The starting design was a 90-residue helical minibinder modelled against a bacterial MIP18 family-like domain-containing protein. Its fourth helix lay along the target, supported by helix 3, part of helix 2 and the loop between them.

Target sequence: MPHFTADDVREHLKTVYDPEIGINIVDLGLIYDIDLTERDDKTDVLVTMTLTSMGCPLGPIIMQELTRALDGLPNLGEVDVNLVWSPPWTPDMMSEEAKDELGIW

Starting binder sequence: SPSPEEQRLLRRLERLIDEYERVLRNDPGNVRRLRRLEDEITDVQLALYRQIGRDVDARAYRAMMADIAKSTRNFALYAKLELRRFRRVL

Computed backbone of the complex, before any changes:
Amino acid sequence: MPHFTADDVREHLKTVYDPEIGINIVDLGLIYDIDLTERDDKTDVLVTMTLTSMGCPLGPIIMQELTRALDGLPNLGEVDVNLVWSPPWTPDMMSEEAKDELGIW
Amino acid sequence: SPSPEEQRLLRRLERLIDEYERVLRNDPGNVRRLRRLEDEITDVQLALYRQIGRDVDARAYRAMMADIAKSTRNFALYAKLELRRFRRVL
Repeated sequence: MPHFTADDVREHLKTVYDPEIGINIVDLGLIYDIDLTERDDKTDVLVTMTLTSMGCPLGPIIMQELTRALDGLPNLGEVDVNLVWSPPWTPDMMSEEAKDELGIW
Repeated sequence: SPSPEEQRLLRRLERLIDEYERVLRNDPGNVRRLRRLEDEITDVQLALYRQIGRDVDARAYRAMMADIAKSTRNFALYAKLELRRFRRVL
């Protein structure tokens, strides 16, 4: 029986920002998939995601940032990140809110 | 604060992006010109990464930019986003 949903995870991830763009990783369209696995009375989370650039400094700290963002979820188990580069991120993946915030788009 | 070299690179990147968009509006069939501008923009982006001390794999970065360039609109938008990044970092 799930203690939270993928949507709950996604909402918590909105507190994680790309420090150079200044927009959260959900609105940037960086989250490709969220997998939940029930384990006894806990729920493990696997986040499949990418970054906006190969030079983005969020990569080395992403695990720490995601763990911190999800820490409030009930009965949270292990949190893992699958950082992928395919398909490559493109600006079309951003939400309309993010496009508006960056202007001219 | 950006050094004189960093300022020069930022201005060059901005001018190249402006020219790229101008070509798209006024002469969109000029594929050779657009491809040349894409290479120049990528070169300046890599130079800026070196200026801020990030050891970006140039071959991989060029491959990524070439893939993004499959859409000239996405290429222009991505280049603008990178300029915003460099301005916030420098």

On helix 4, Leu77, Tyr78 and Leu81 covered the target's Trp89 and Pro91. Binder Arg73 and Asn74 met target Asp92 on one side of this patch, while binder Arg85, Arg88 and Val89 gathered around target Glu20 on the other. Binder Arg54 also reached Glu20, and helix 3 rested on target Met54 and Pro88.

All structures and binding outcomes were computed, and none was checked by experiment. Each replacement was made in the best design so far, called the parent.

## L81Y

Leu81, on binder helix 4, lay against target Trp89. Binding was evaluated for L81Y, which was predicted neither to help nor to hurt, and the parent was kept. The tyrosine additionally reached target Ile21, Thr52, Pro91, Leu102 and Ile104. Binder Arg84 gained hydrogen bonds to the target backbone, but Asn74, Arg85 and Arg88 lost hydrogen bonds, so gains and losses may have cancelled.

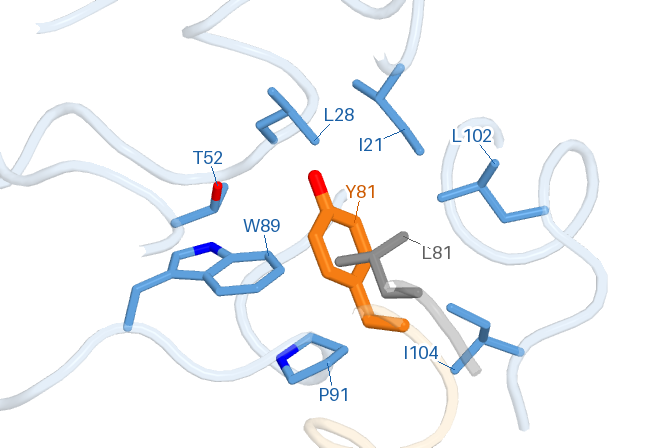
L81Y, with the old side chain gray, the new one orange and target residues, including Ile21, Trp89 and Leu102, blue. Here and below, any dashes link polar atoms that lie close in one sampled model; a bond that most other predictions lack is treated as absent in the text.

## A60E

Ala60, on binder helix 3, touched target Met54. In predicted binding, A60E against the parent was a tie, and it was not adopted. Glutamate kept the contact, perhaps through its methylene groups while its charge remained in solvent, and binder Arg88 picked up target Ile21.

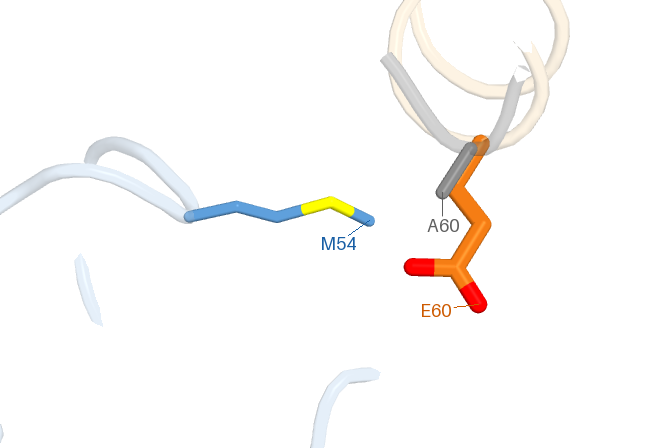
A60E beside target Met54.

## D67L

Further along binder helix 3, Asp67 rested on target Pro88. Applied to this binder, D67L was predicted to be neutral for binding, leaving the parent in place. Leucine met the same proline and nothing new, suggesting that extra hydrophobicity offered little here.

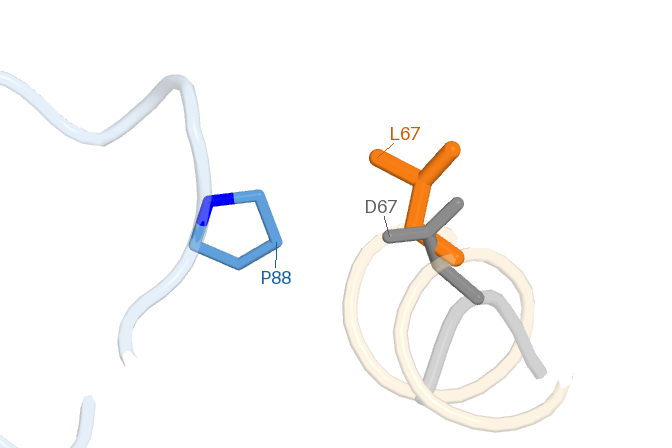
D67L beside target Pro88.

## R85Y

Arg85, on binder helix 4, formed a salt bridge with target Glu20 and a hydrogen bond to target Thr52. R85Y yielded a far looser predicted binder and was discarded. The complex could not be modelled reliably. Tyrosine carries no positive charge, so the likely cost was the pairing with this acidic target loop.

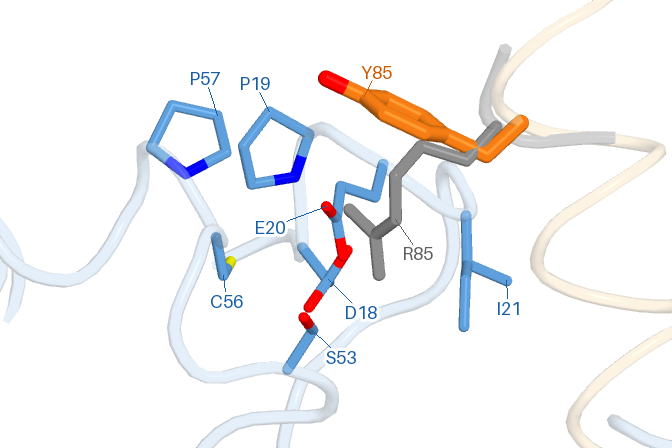
R85Y among target residues including Asp18, Glu20 and Ile21.

## Y49Q

Tyr49, on binder helix 2, hydrogen-bonded to target Ser53 and lay against Gly55 in the same loop. When evaluated, Y49Q neither helped nor hurt predicted binding, and the parent stood. Glutamine preserved the hydrogen bond without the glycine contact, so the ring appeared dispensable. Elsewhere, binder Val56 met target Met54, and binder Arg84 and Arg88 gained hydrogen bonds to the target backbone.

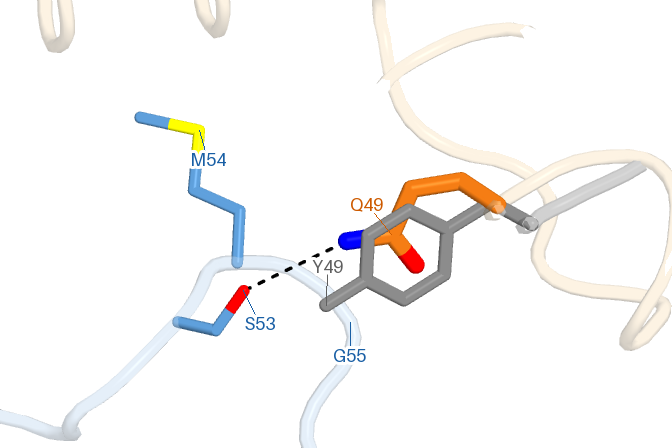
Y49Q with target Ser53, Met54 and Gly55.

## L77Y

Leu77, on binder helix 4, sat against target Pro91. Between L77Y and the parent, the predicted advantage went to the parent, and leucine stayed. No dependable arrangement of the chains emerged, but the longer, rigid, hydroxyl-bearing side chain may have fitted this nonpolar surface poorly.

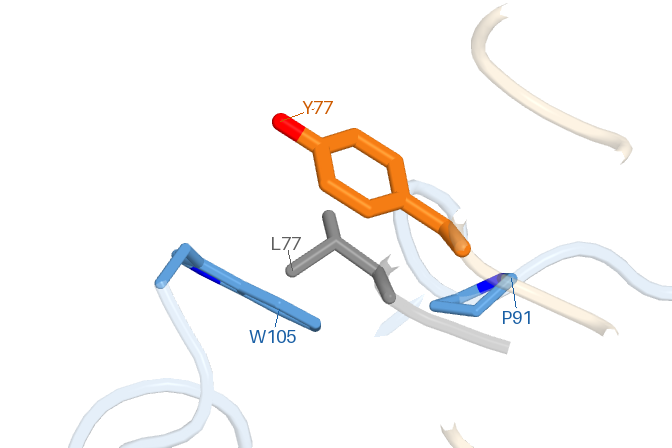
L77Y near target Pro91 and Trp105.

## R85H

This design returned to binder Arg85, the partner of target Glu20 and Thr52. R85H was predicted to be highly detrimental to binding and was dropped, with no trustworthy model of its contacts. Histidine is shorter than arginine and mostly uncharged at neutral pH. Together with R85Y, this suggested that the site called for both reach and positive charge.

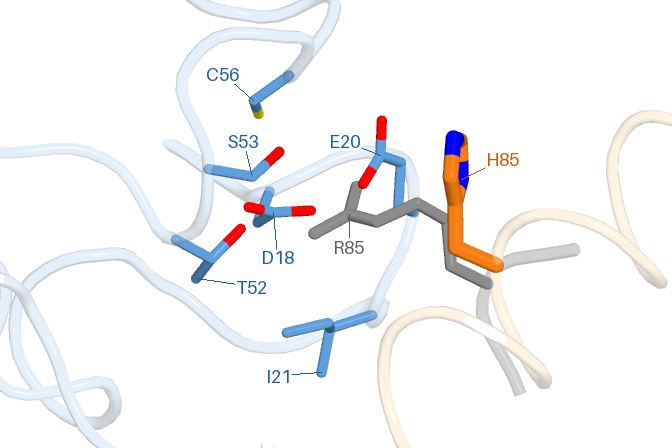
R85H among target residues including Asp18, Glu20 and Thr52.

## A60Y

Binder Ala60 offered only a methyl group to target Met54. A60Y yielded a looser predicted binder and was set aside. Its placement on the target was uncertain. Since flexible glutamate had been tolerated, the difficulty was probably the bulk and rigidity of the ring.

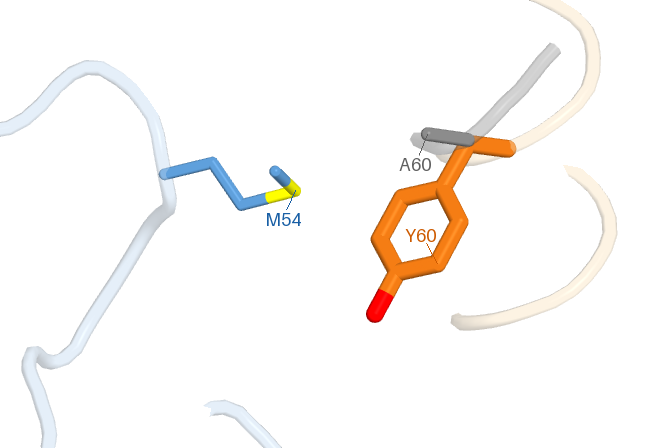
A60Y beside target Met54.

## Y78W

Tyr78, on binder helix 4, nestled against target Thr52, Trp89 and Pro91 and hydrogen-bonded to the Thr52 backbone. Binding was evaluated for Y78W, which was predicted to hurt it severely, so tyrosine remained. No reliable bound structure was obtained. Tryptophan is wider and lacks the hydroxyl, and it plausibly disrupted both the fit and the hydrogen bond.

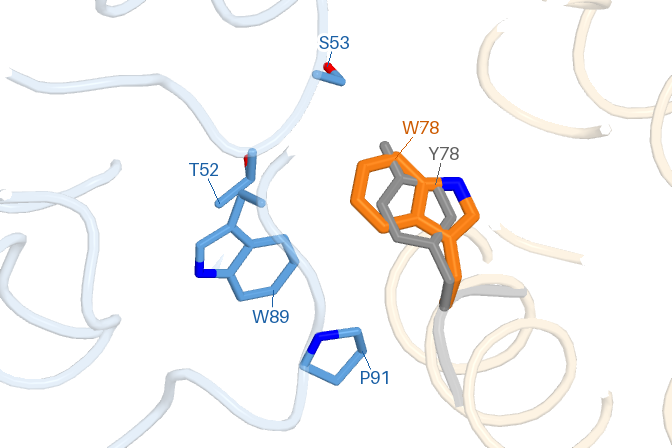
Y78W with target Thr52, Ser53, Trp89 and Pro91.

## E82M

Glu82, on binder helix 4, only grazed target Ser53. Compared with E82M, the parent held the advantage in predicted binding and was retained. The variant could not be placed with confidence, and so slight an original contact did not explain the loss.

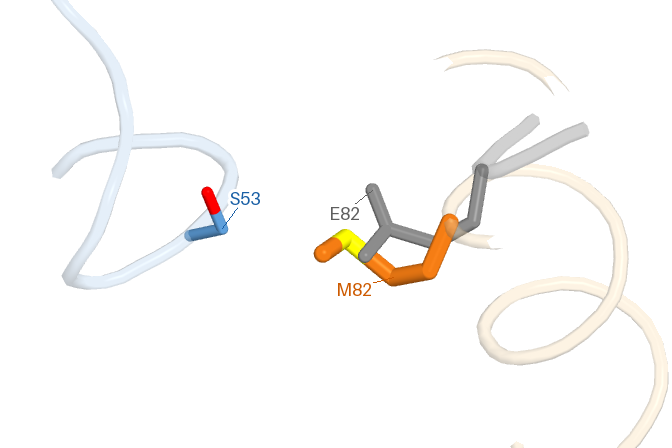
E82M beside target Ser53.

## R88V

Arg88, near the end of binder helix 4, leaned on target Glu20 and hydrogen-bonded to its backbone. R88V was predicted to be beneficial for binding, and this design became the parent. Valine lost the hydrogen bond and merely brushed Glu20, so the contacts did not account for the gain. With binder Arg54 and Arg85 already pairing with that glutamate, removing a nearby positive charge may have eased repulsion.

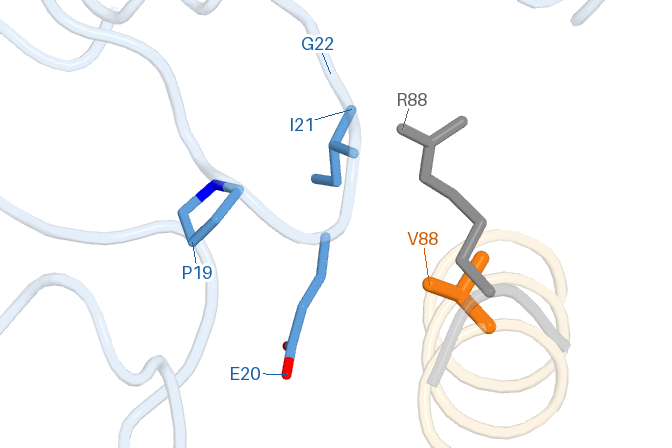
R88V beside target Pro19, Glu20, Ile21 and Gly22.

## I68F

Ile68, on binder helix 3, contacted target Pro88 and Thr90. I68F yielded a tighter predicted binder and was carried forward with R88V. Phenylalanine lay across target Trp89, Thr90 and Pro91, and binder Asn74 gained contact with Pro91 and a hydrogen bond to the target's Asp92 backbone. Aromatic rings pack well against proline and tryptophan. This probably outweighed the accompanying changes, in which binder Tyr49 left target Ser53 and Gly55, binder Arg54 lost its packing against Gly55, and binder Arg73 approached the like-charged target Lys99.

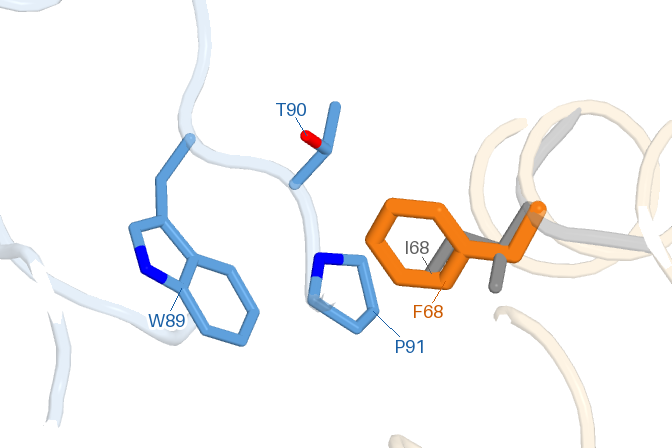
I68F with target Trp89, Thr90 and Pro91, the old binder laid onto the new pose.

## L81R

In this parent, binder Leu81 was surrounded by target Ile21, Trp89, Met94 and Leu102. On evaluation, L81R greatly hurt predicted binding and was rejected. Its contacts could not be established. Because the larger tyrosine had been tolerated earlier, burial of a charge among hydrophobic side chains seemed a likelier cause than size.

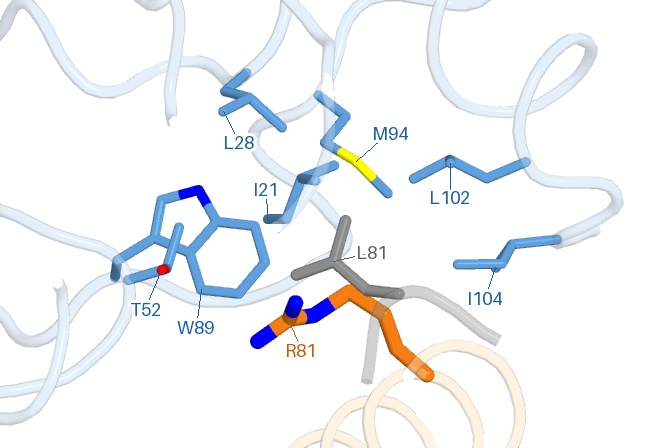
L81R among target residues including Ile21, Trp89, Met94 and Leu102.

## E21M

Glu21, on binder helix 1, made only marginal contact with the target's C-terminal Gly103, Ile104 and Trp105. Set against the parent, E21M had the advantage in predicted binding, and it joined R88V and I68F. Methionine settled against target Ile104, apparently giving that hydrophobic side chain a better partner than a carboxylate.

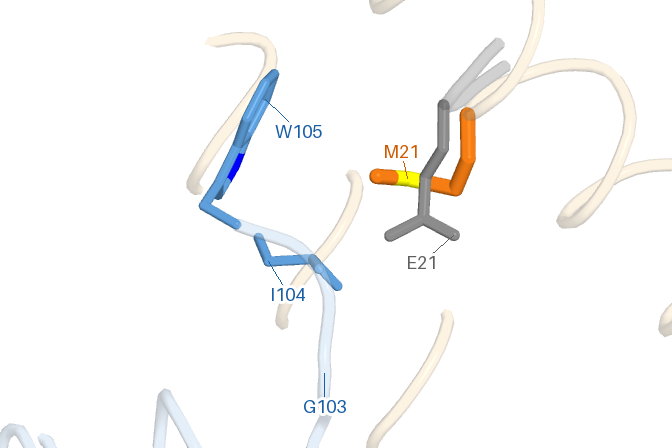
E21M with target Gly103, Ile104 and Trp105.

## A58P

Ala58, at the start of binder helix 3, had no persistent contact with the target. A58P was predicted to be neutral for binding and was not kept. Proline likewise stayed clear of the target, while binder Leu81 gained contact with target Leu102 and binder Tyr61 lost target Met54. The first turn of a helix often accepts proline, which may explain the tolerance.

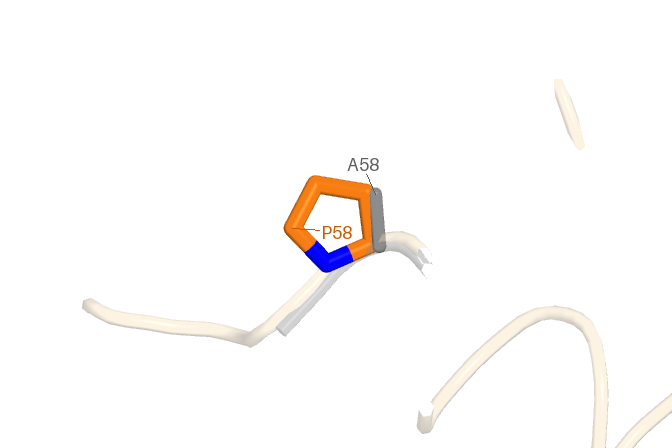
A58P, with no target residue close enough to be drawn.

## M21R

The parent's Met21 rested on target Ile104. M21R yielded a much looser predicted binder, so methionine was retained. Arginine still touched Ile104 and added a hydrogen bond to its backbone, while binder Tyr61 lost target Met54. These changes hardly explained so large a drop, although methionine's lead over both glutamate and arginine suggested that either charge was costly here.

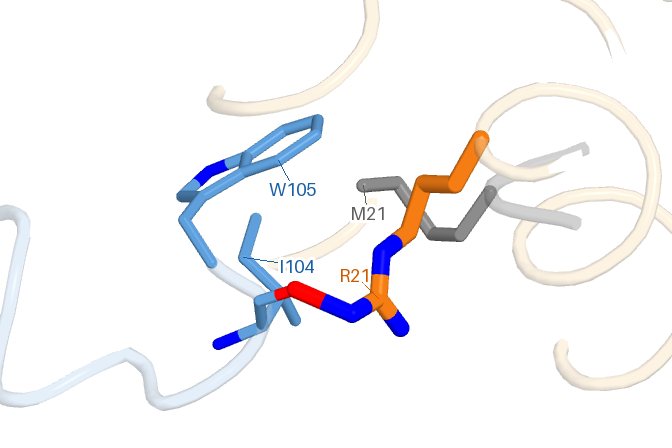
M21R with target Ile104 and Trp105.

## R84Y

Arg84, on binder helix 4, now formed a salt bridge with target Glu101, hydrogen-bonded to the backbone of target Ile21 and lay along target Leu102. Binding was evaluated for R84Y, which was predicted to harm it greatly, and the parent was kept. No convincing complex was obtained. Tyrosine presumably could not reproduce arginine's combination of a flexible nonpolar stem and a charged, hydrogen-bonding tip.

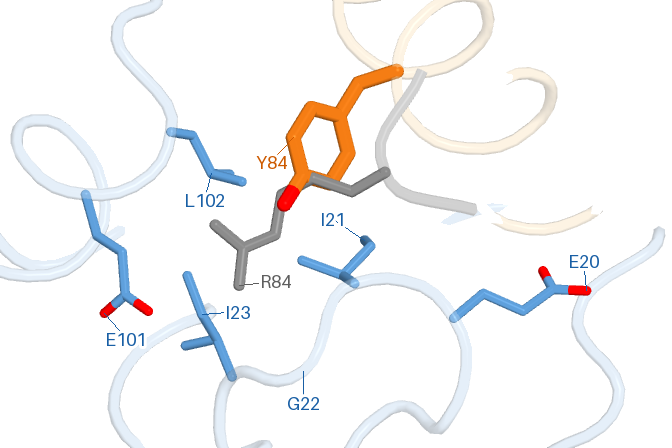
R84Y among target residues including Ile21, Glu101 and Leu102.

## The best design and the target's preferences

The best design combined E21M, I68F and R88V. It ranked far above the starting design in predicted binding, and its interface was modelled with confidence.

Final binder sequence: SPSPEEQRLLRRLERLIDEYMRVLRNDPGNVRRLRRLEDEITDVQLALYRQIGRDVDARAYRAMMADFAKSTRNFALYAKLELRRFRVVL

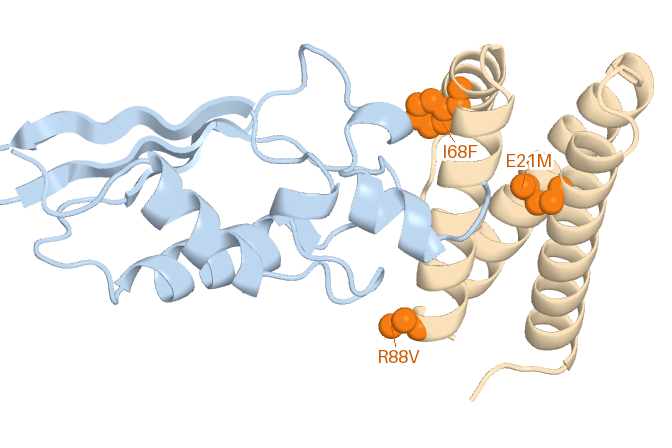
The final complex, with the target pale blue, the binder pale orange and the side chains that differ from the start as orange spheres.

The predictions favored an interface carried by binder helix 4, with a hydrophobic centre. Leucine at 77, tyrosine at 78 and an uncharged hydrophobic residue at 81 covered the target surface around Trp89, Pro91 and Met94. Beside them, long, positively charged arginines at 84 and 85 paired with target Glu101 and Glu20, respectively. Nonpolar side chains were also favored around this centre: phenylalanine at binder position 68 against target Trp89 and Pro91, methionine at 21 against target Ile104 and, for less clear reasons, valine at 88.

Binder positions 49, 58 and 67 tolerated the replacements tried, as 60 tolerated glutamate, without predicted benefit. The predictions disfavored larger aromatic side chains at 60, 77 and 78, charge at 21, arginine at 81, methionine in place of Glu82, and the loss of Arg84 or Arg85. Additional contacts alone did not ensure improvement, and the favored design matched the target's nonpolar patches while keeping the salt bridges that bordered them.